Substitutions in an antibody Fv against the late transcription coactivator

The target is the late transcription coactivator: MIGNKTEVGLYIENLVASEGATYMEATLQWMDENSIDYAMLNKTVPRAILDKISDEAIKGNMLRPSVALEHSSSTTLDGFM

The starting Fv, numbered sequentially along each chain, is: VH: QVQLQQSGAELVRPGTSVKISCKASGYTFTKYAMGWVKQRPGHGLEWIGDISPKDGDTNYNEKFKGKATLTADTSSSTAYMQLSSLTSEDSAVYFCATTRSLIQYWGQGTTLTVSS VL: DIQMTQSSSSFSVSLGDRTTITCKASEDIYAFLAWFQQKPGNAPRLLISGASRLQTGVPSRFSGSGSGKDYTLSITSLQTEDVATYYCQQQYSSPYTFGGGTKLEIK

The predicted pose of the binder on its target:
Amino acid sequence: MIGNKTEVGLYIENLVASEGATYMEATLQWMDENSIDYAMLNKTVPRAILDKISDEAIKGNMLRPSVALEHSSSTTLDGFM
Amino acid sequence: QVQLQQSGAELVRPGTSVKISCKASGYTFTKYAMGWVKQRPGHGLEWIGDISPKDGDTNYNEKFKGKATLTADTSSSTAYMQLSSLTSEDSAVYFCATTRSLIQYWGQGTTLTVSS
Amino acid sequence: DIQMTQSSSSFSVSLGDRTTITCKASEDIYAFLAWFQQKPGNAPRLLISGASRLQTGVPSRFSGSGSGKDYTLSITSLQTEDVATYYCQQQYSSPYTFGGGTKLEIK
Repeated sequence: MIGNKTEVGLYIENLVASEGATYMEATLQWMDENSIDYAMLNKTVPRAILDKISDEAIKGNMLRPSVALEHSSSTTLDGFM
Repeated sequence: QVQLQQSGAELVRPGTSVKISCKASGYTFTKYAMGWVKQRPGHGLEWIGDISPKDGDTNYNEKFKGKATLTADTSSSTAYMQLSSLTSEDSAVYFCATTRSLIQYWGQGTTLTVSS
Repeated sequence: DIQMTQSSSSFSVSLGDRTTITCKASEDIYAFLAWFQQKPGNAPRLLISGASRLQTGVPSRFSGSGSGKDYTLSITSLQTEDVATYYCQQQYSSPYTFGGGTKLEIK
């Protein structure tokens, strides 16, 4: 099994940063490359990554305003300004 | 080329047990867990459980505890599901499938008919 | 257990039209959602994983989206070979439950 959850999280972050992948894409790619099936997801992927996947998906729905306005994350319009 | 070859159709009496096999080829059997799925006519798909062939660790849907027993034989690359105390509710098609998110392989299905 | 609800059990759709199939989870599944196609007599075929990642060999007229509890499968320009039953499955937390299925039929 590849490293602890912290090491897994850093590896996934590096894939996102270096390859421009989404967090979901990077997580699925990492799982496939390391023979991690979905029964192992909660044992191997840190919560911080799951939260970023959720934030990503919410932002992807920003073109549907009635849903997106009710969600928040650590990255907001104020944070980008 | 990956194949999951299941054992043939079964016609059995209520109260008996049956053991369905799923022989894997074309990949390293111990690399991924093997899942089992039930499908009755007019009903959808139900996840029964999975087994890790590497260490025999199992994870069951609570609904199927006591009904299904999952085992694996690494020397033959074969997973097994035993269904016990059969009733007409157990008549279904049963599939084995790998538990990968990106790529899944499915067996052809095994039809079980429990004749009352 | 996480309940997966597909609100429509069947649709009748014209060839060439766009259709969407919805799937709702009782809890957040963090986009760990797969879509399967099944034709009579066959095993299910994986179309989409991670809510939106199209499997190799699946036509690009299929797409998926969603977050949290709400997910959709879209089929544009419907073809005759798309007549099938479609299932969602959450792959986040055991037991890995399926939706009840949505059967597509051609008008």

All structures here are computed, as is every verdict on whether a substitution strengthens, weakens or maintains binding; nothing is measured.

What follows from VL Phe32Leu with VL Arg53Gly, given that Phe32 nestles among target Met24, Thr27, Leu41, Leu50 and Ile53, and Arg53 rests on target Leu28? The variant is expected to be a much weaker binder than the starting design. It cannot be placed reliably on the target, plausibly because smaller side chains leave this largely hydrophobic surface underfilled.

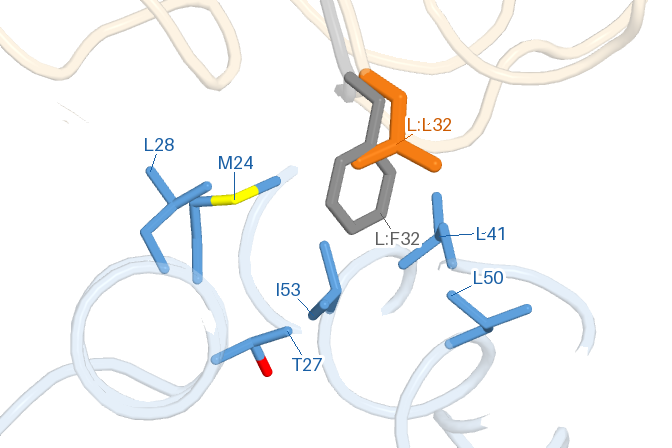
VL Phe32Leu overlaid on the earlier pose near target Met24, Leu41 and Ile53, with the old side chain gray, the new one orange and target residues blue. Only one of the repeated predictions is pictured each time, with dashes for its possible hydrogen bonds; only those that persist from model to model count as bonds in the text.

VH Tyr32 lies against target Ser35, and VH Ala33 makes a backbone hydrogen bond to target Asp37. How do Tyr32Ser and Ala33Lys fare together? A much weaker binder is expected, with no dependable model of the complex. Lost aromatic packing or a poorly accommodated lysine could be responsible.

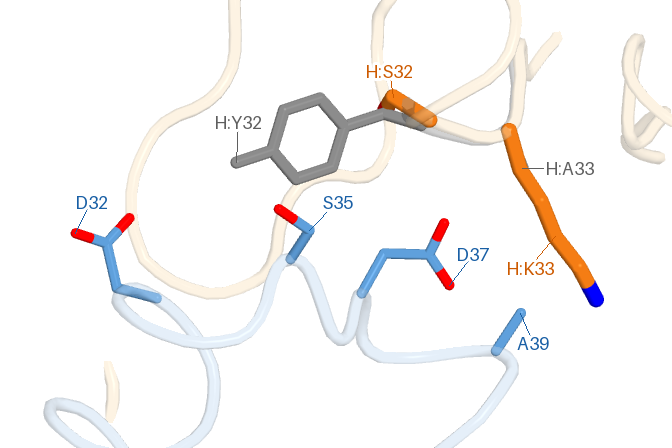
VH Tyr32Ser and Ala33Lys overlaid on the earlier pose, near target Ser35 and Asp37.

What about VH Ser101His with VL Tyr96Phe, where the serine grazes target Leu28, Met31 and Tyr38 and the tyrosine contacts target Tyr38 and Ala39? This design is expected to be a stronger binder and becomes the current lead. His101 meets target Asp32 and forms a backbone hydrogen bond with it, while Phe96 keeps the old packing. VL Gln91 gains a hydrogen bond to target Tyr38, though VH Ala33 and Thr99 lose theirs to target Asp37. The gains presumably outweigh the losses, but neither substitution can be credited alone.

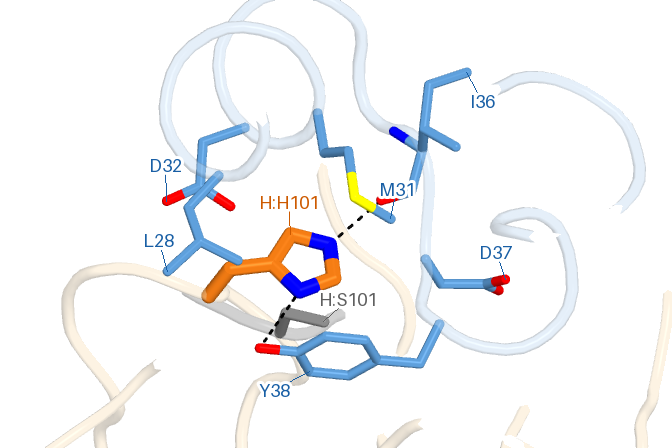
VH Ser101His with target Leu28, Met31, Asp32 and Tyr38.

VL Ser49 and Gly50 both skim target Leu28, and Gly50 also target Met24. What do Ser49Arg and Gly50Asn do? The result is expected to be a much weaker binder than the current lead. Arg49 adds little, Asn50 presses on both target residues, and the Fv shifts, losing the backbone hydrogen bonds from VH Lys31 to target Ser35 and VH His101 to target Asp32. Crowding is a likely cause.

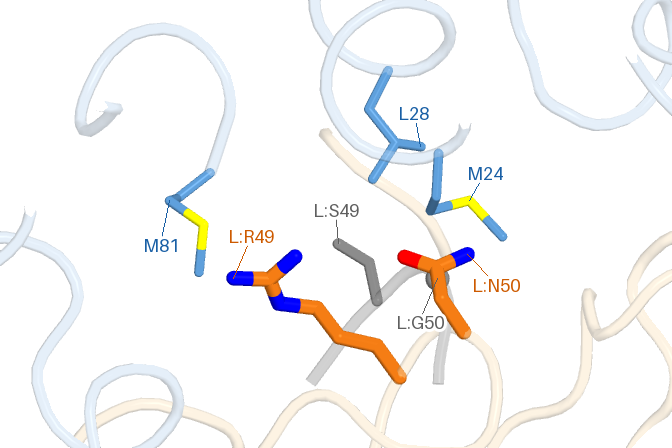
VL Ser49Arg and Gly50Asn beside target Met24 and Leu28.

How does VL Ser52Thr with VL Tyr92Gly compare, when Ser52 has no lasting contact and Tyr92 holds target Asn42 through packing and a backbone hydrogen bond? The expectation is a far weaker binder, and no trustworthy arrangement emerges. Glycine removes the ring and may loosen the loop that presents that bond.

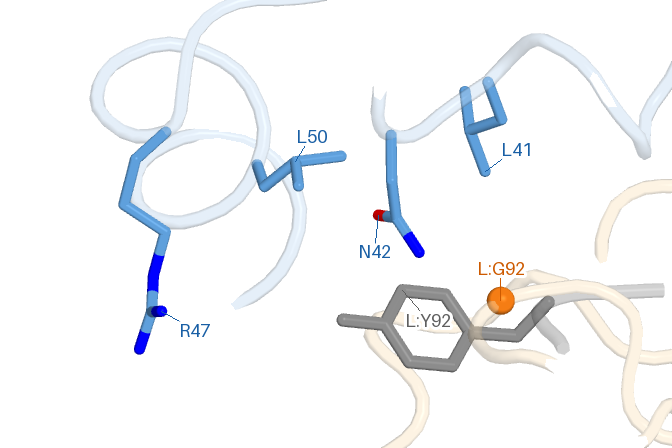
VL Tyr92Gly with target Leu41, Asn42, Arg47 and Leu50.

What if VL Gly50, at the edge of target Met24 and Leu28, changes alone through Gly50Asp? This variant is expected to be a much weaker binder. Asp50 contacts both residues, but the backbone bonds of VH Lys31 and His101 disappear again, and VL Phe32 leaves target Leu50. A carboxylate is costly to bury against nonpolar side chains, and the asparagine result suggests that space is also tight.

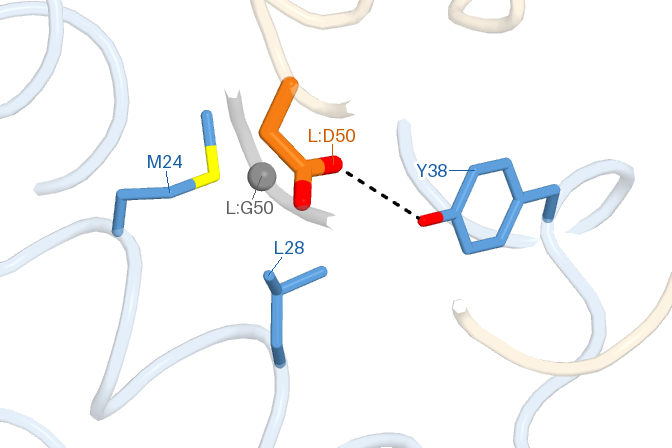
VL Gly50Asp near target Met24, Leu28 and Tyr38.

VL Tyr30 hydrogen-bonds to target Arg47 and lies on target Leu50 and Ser54, while VL Gln91 contacts and hydrogen-bonds to target Tyr38. What comes of Tyr30Trp with Gln91Ala? A far weaker binder is expected, with its placement uncertain. Both hydrogen-bonding groups are removed and tryptophan adds bulk, so either site could be the cause.

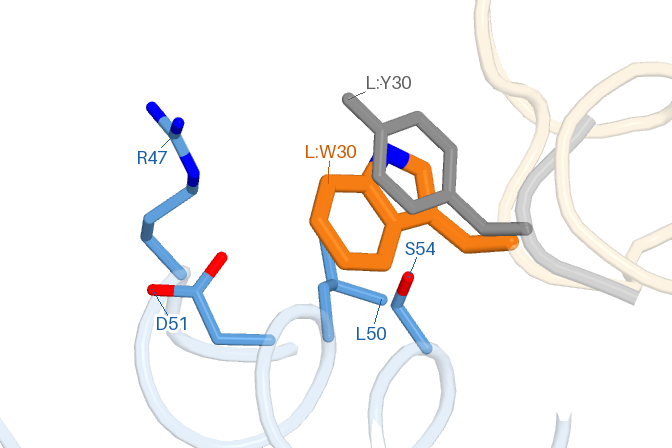
VL Tyr30Trp with target Arg47, Leu50 and Ser54.

What happens when VL Tyr30Phe removes only the hydroxyl from the residue that bonds to target Arg47? It is expected to be about as strong a binder, and the current lead stays. Phe30 rests against target Arg47 and Leu50, suggesting that the hydrogen bond is dispensable.

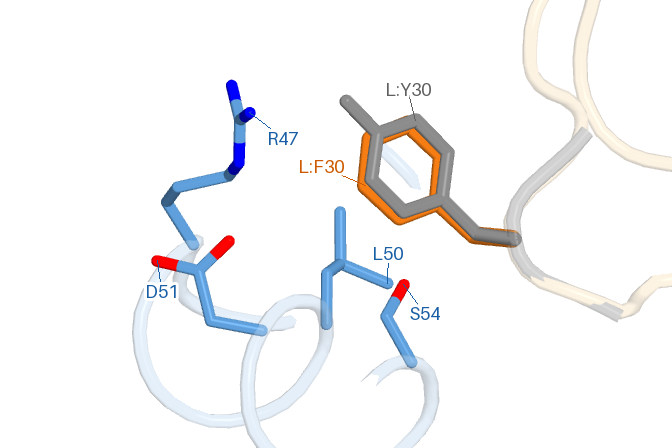
VL Tyr30Phe with target Arg47, Leu50 and Ser54.

This round pairs VL Tyr30Trp with VL Gln91Tyr, again replacing the hydrogen-bond partners of target Arg47 and Tyr38. How does it turn out? The pair is expected to give a much weaker binder, and the complex cannot be modelled with confidence. Tryptophan may be too large, but it is never tried without a change to Gln91, whose loss could equally explain both results.

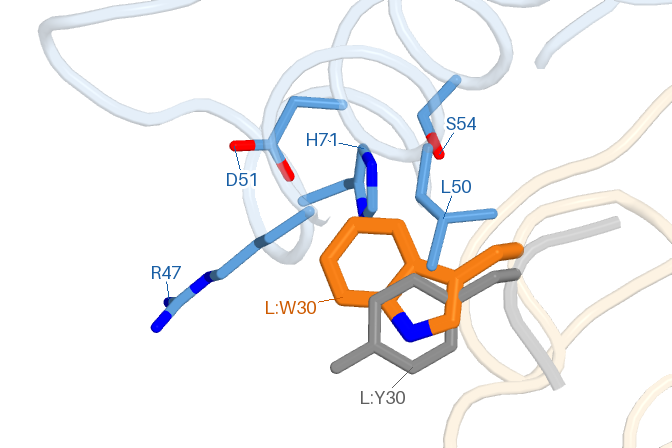
VL Tyr30Trp near target Arg47, Leu50, Asp51 and His71.

VH Leu102 leans on target Leu28, and VL Phe32 fills the patch around target Met24, Leu41 and Ile53. What is the effect of Leu102Asp with Phe32Ser? The design is expected to be a far weaker binder. No reliable structure results, probably because polar side chains now face hydrophobic surface at both sites.

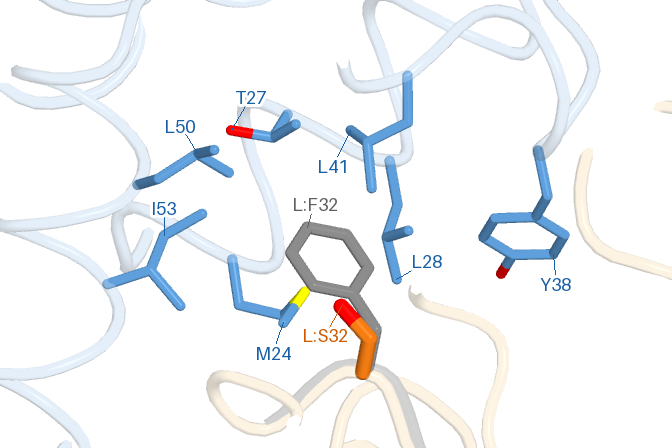
VL Phe32Ser overlaid on the earlier pose, among target Met24, Leu41, Leu50 and Ile53.

Where do VH His101Met and VL Tyr92His lead, given that the old residues contact and make backbone bonds to target Asp32 and Asn42, respectively? A binder of similar strength is expected, so neither is kept. His92 preserves its backbone bond, while Met101 trades target Asp32 for Leu28, Met31 and Tyr38. VH Thr99 regains its hydrogen bond to target Asp37 as VL Gln91 loses its own to target Tyr38, so the changes may roughly cancel.

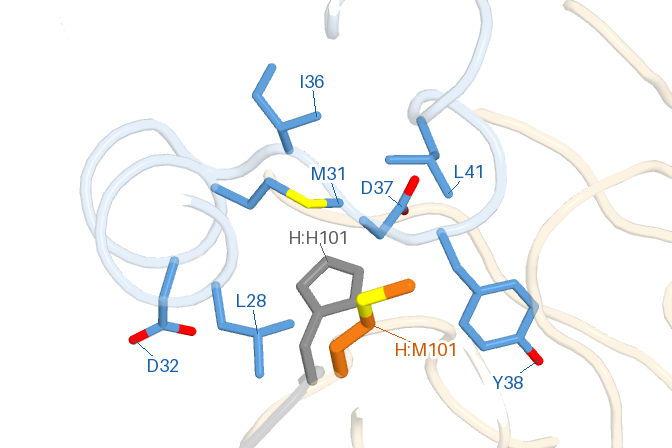
VH His101Met with target Leu28, Met31, Asp32 and Tyr38.

And VL Ser52Gln with VL Tyr92Thr, replacing a serine without steady contacts and the ring lying on target Asn42? This is expected to be a much weaker binder. Gln52 still finds no partner, and Thr92 keeps the backbone bond but not the packing. Together with glycine and histidine, this hints that position 92 prefers a ring, although histidine also lacks that packing, so contacts alone do not explain the difference.

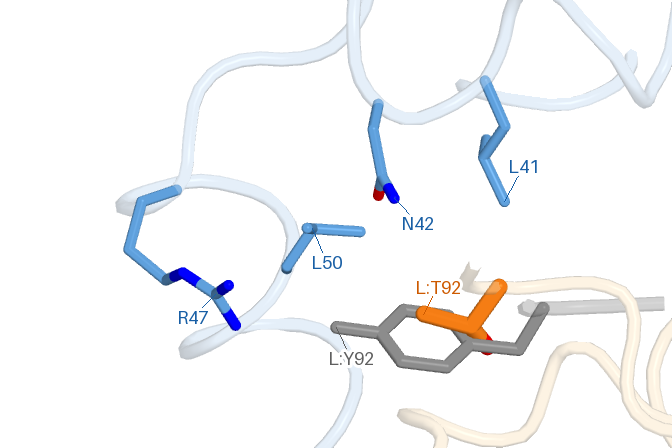
VL Tyr92Thr with target Leu41, Asn42, Arg47 and Leu50.

In the current lead, VH Ala33 only brushes target Asp37. What does Ala33Tyr do? It is expected to yield a stronger binder, which becomes the current lead. The ring settles against target Asp37, and VH Asn59 gains a hydrogen bond to the same residue. Tyrosine probably fills a gap and helps position the aspartate for that bond.

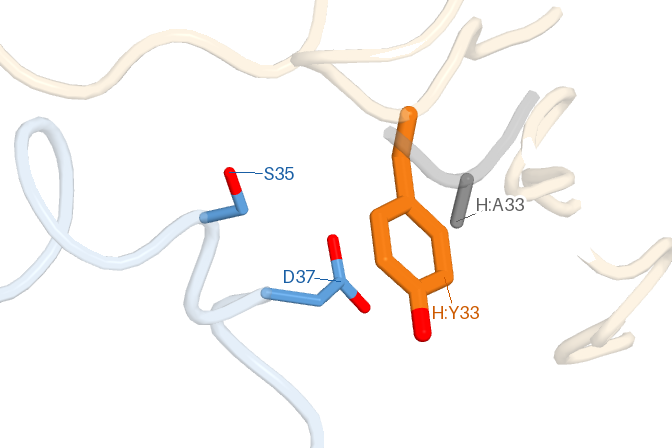
VH Ala33Tyr beside target Ser35 and Asp37.

VH His101 now contacts target Leu28, Met31, Asp32, Asp37 and Tyr38, with hydrogen bonds to Asp32, Ile36 and Tyr38, while VL Tyr30 bonds to target Arg47 and touches Leu50. How do His101Ala and Tyr30Val fare? The variant is expected to be a stronger binder and takes over as the current lead. Ala101 retains only target Leu28, and Val30 fits against target Leu50, Ile53 and Ser54. VH Leu102 loses a backbone bond to target Asp32, but VH Arg100 gains a salt bridge there, and VL Tyr92 picks up target Arg47. Smaller residues may let their neighbors engage better, though the two contributions cannot be separated.

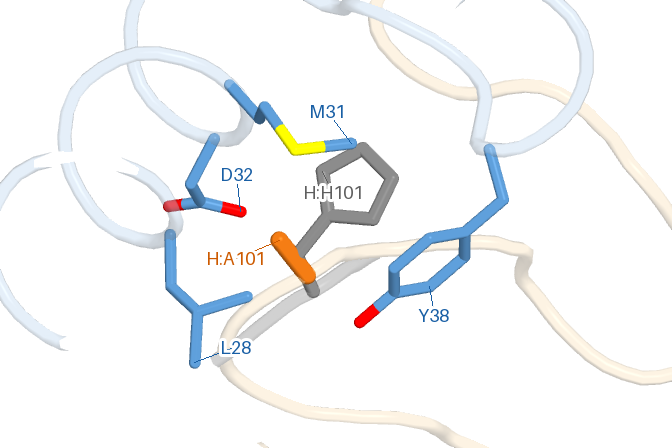
VH His101Ala, with the old binder overlaid on the new pose, near target Leu28, Met31, Asp32 and Tyr38.

With VH Tyr33 on target Asp37 and VH Ala101 on target Leu28, what results from Tyr33Arg and Ala101Ser? A weaker binder is expected. Arg33 touches target Asp37 and Met40 and makes a backbone bond to Asp37, while Ser101 hardly reaches its target neighbors. The Fv shifts, and VH Asn59 leaves target Ala39. No salt bridge forms at position 33, which, like the lysine round, suggests that positive charge near the aspartate is not enough.

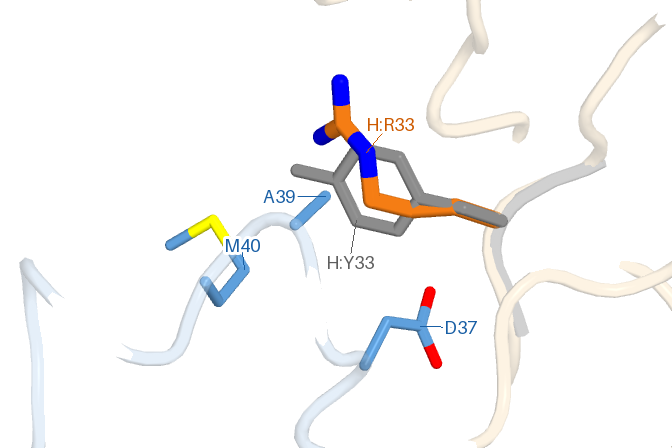
VH Tyr33Arg, with the old binder overlaid on the new pose, near target Asp37, Ala39 and Met40.

What does VL Phe32Tyr do to the ring seated among target Met24, Leu41, Leu50 and Ile53? This single substitution is expected to make a far weaker binder, with no convincing placement. The added hydroxyl probably finds neither room nor a partner in the nonpolar pocket.

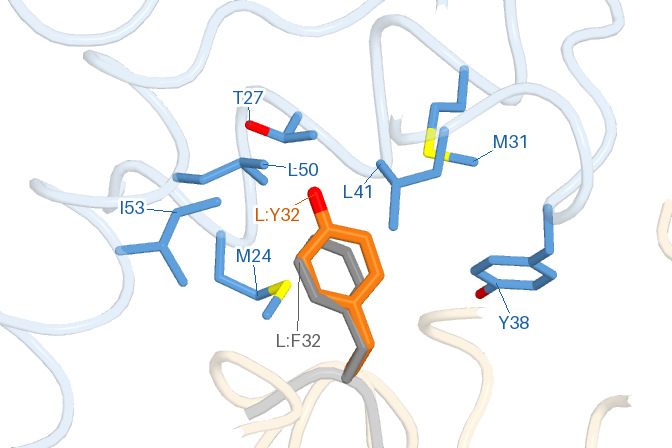
VL Phe32Tyr overlaid on the earlier pose, among target Met24, Leu41, Leu50 and Ile53.

VL Ala31 lightly meets target Met24, Ile53 and Ala57, and VL Arg53 now just reaches target Leu28. What about Ala31Pro with Arg53Phe? The expected result is a much weaker binder. Pro31 closes on the same residues and Phe53 covers target Met24, Glu25 and Leu28, but the Fv moves, and VL Tyr92 loses its contact with target Leu41 and a hydrogen bond to target Asn42. The new packing seems to come at the expense of the overall fit.

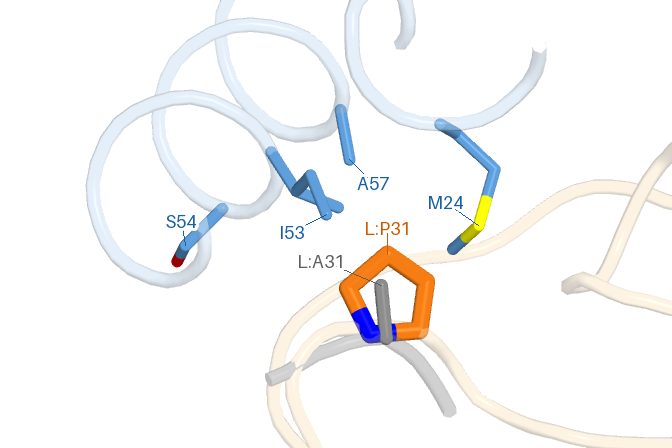
VL Ala31Pro with target Met24, Ile53 and Ala57.

The best design carries VH Ala33Tyr and Ser101Ala with VL Tyr30Val and Tyr96Phe, and is expected to be a much stronger binder than the start. Its sequence is: VH: QVQLQQSGAELVRPGTSVKISCKASGYTFTKYYMGWVKQRPGHGLEWIGDISPKDGDTNYNEKFKGKATLTADTSSSTAYMQLSSLTSEDSAVYFCATTRALIQYWGQGTTLTVSS VL: DIQMTQSSSSFSVSLGDRTTITCKASEDIVAFLAWFQQKPGNAPRLLISGASRLQTGVPSRFSGSGSGKDYTLSITSLQTEDVATYYCQQQYSSPFTFGGGTKLEIK

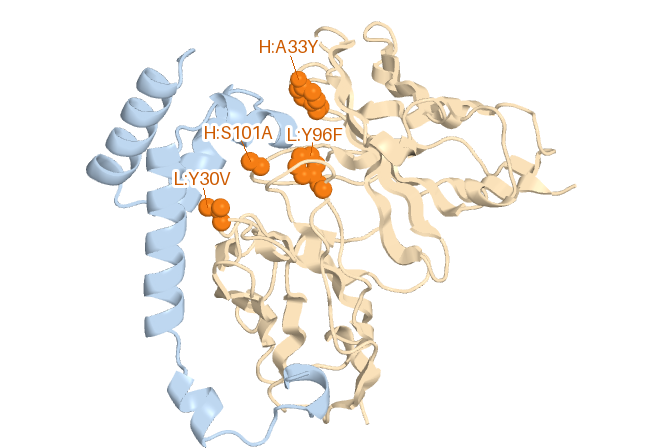
The final complex, with the target pale blue, the binder pale orange and side chains that differ from the start as orange spheres.

The predictions favor a binder that covers the target's hydrophobic patch of Met24, Leu41, Leu50 and Ile53 with phenylalanine at VL 32, flanked by a compact nonpolar residue such as valine at VL 30. They favor a ring at VL 92 beside target Asn42, and VL Gln91 and Phe96 around target Tyr38. In VH, they favor Tyr33 and Asn59 at target Asp37, Arg100 paired with target Asp32, and Ala101 and Leu102 on target Leu28, although position 101 accepts several sizes.

They argue against a hydroxyl on VL Phe32 and an aspartate in place of VL Gly50. Less certainly, because those substitutions come in pairs, they disfavor shrinking VL 32, replacing VL Gln91, adding bulk at VL 30, 31 or 50, and placing charge at VH 33 or 102. Extra local contact seems worthwhile only when the rest of the interface stays well seated.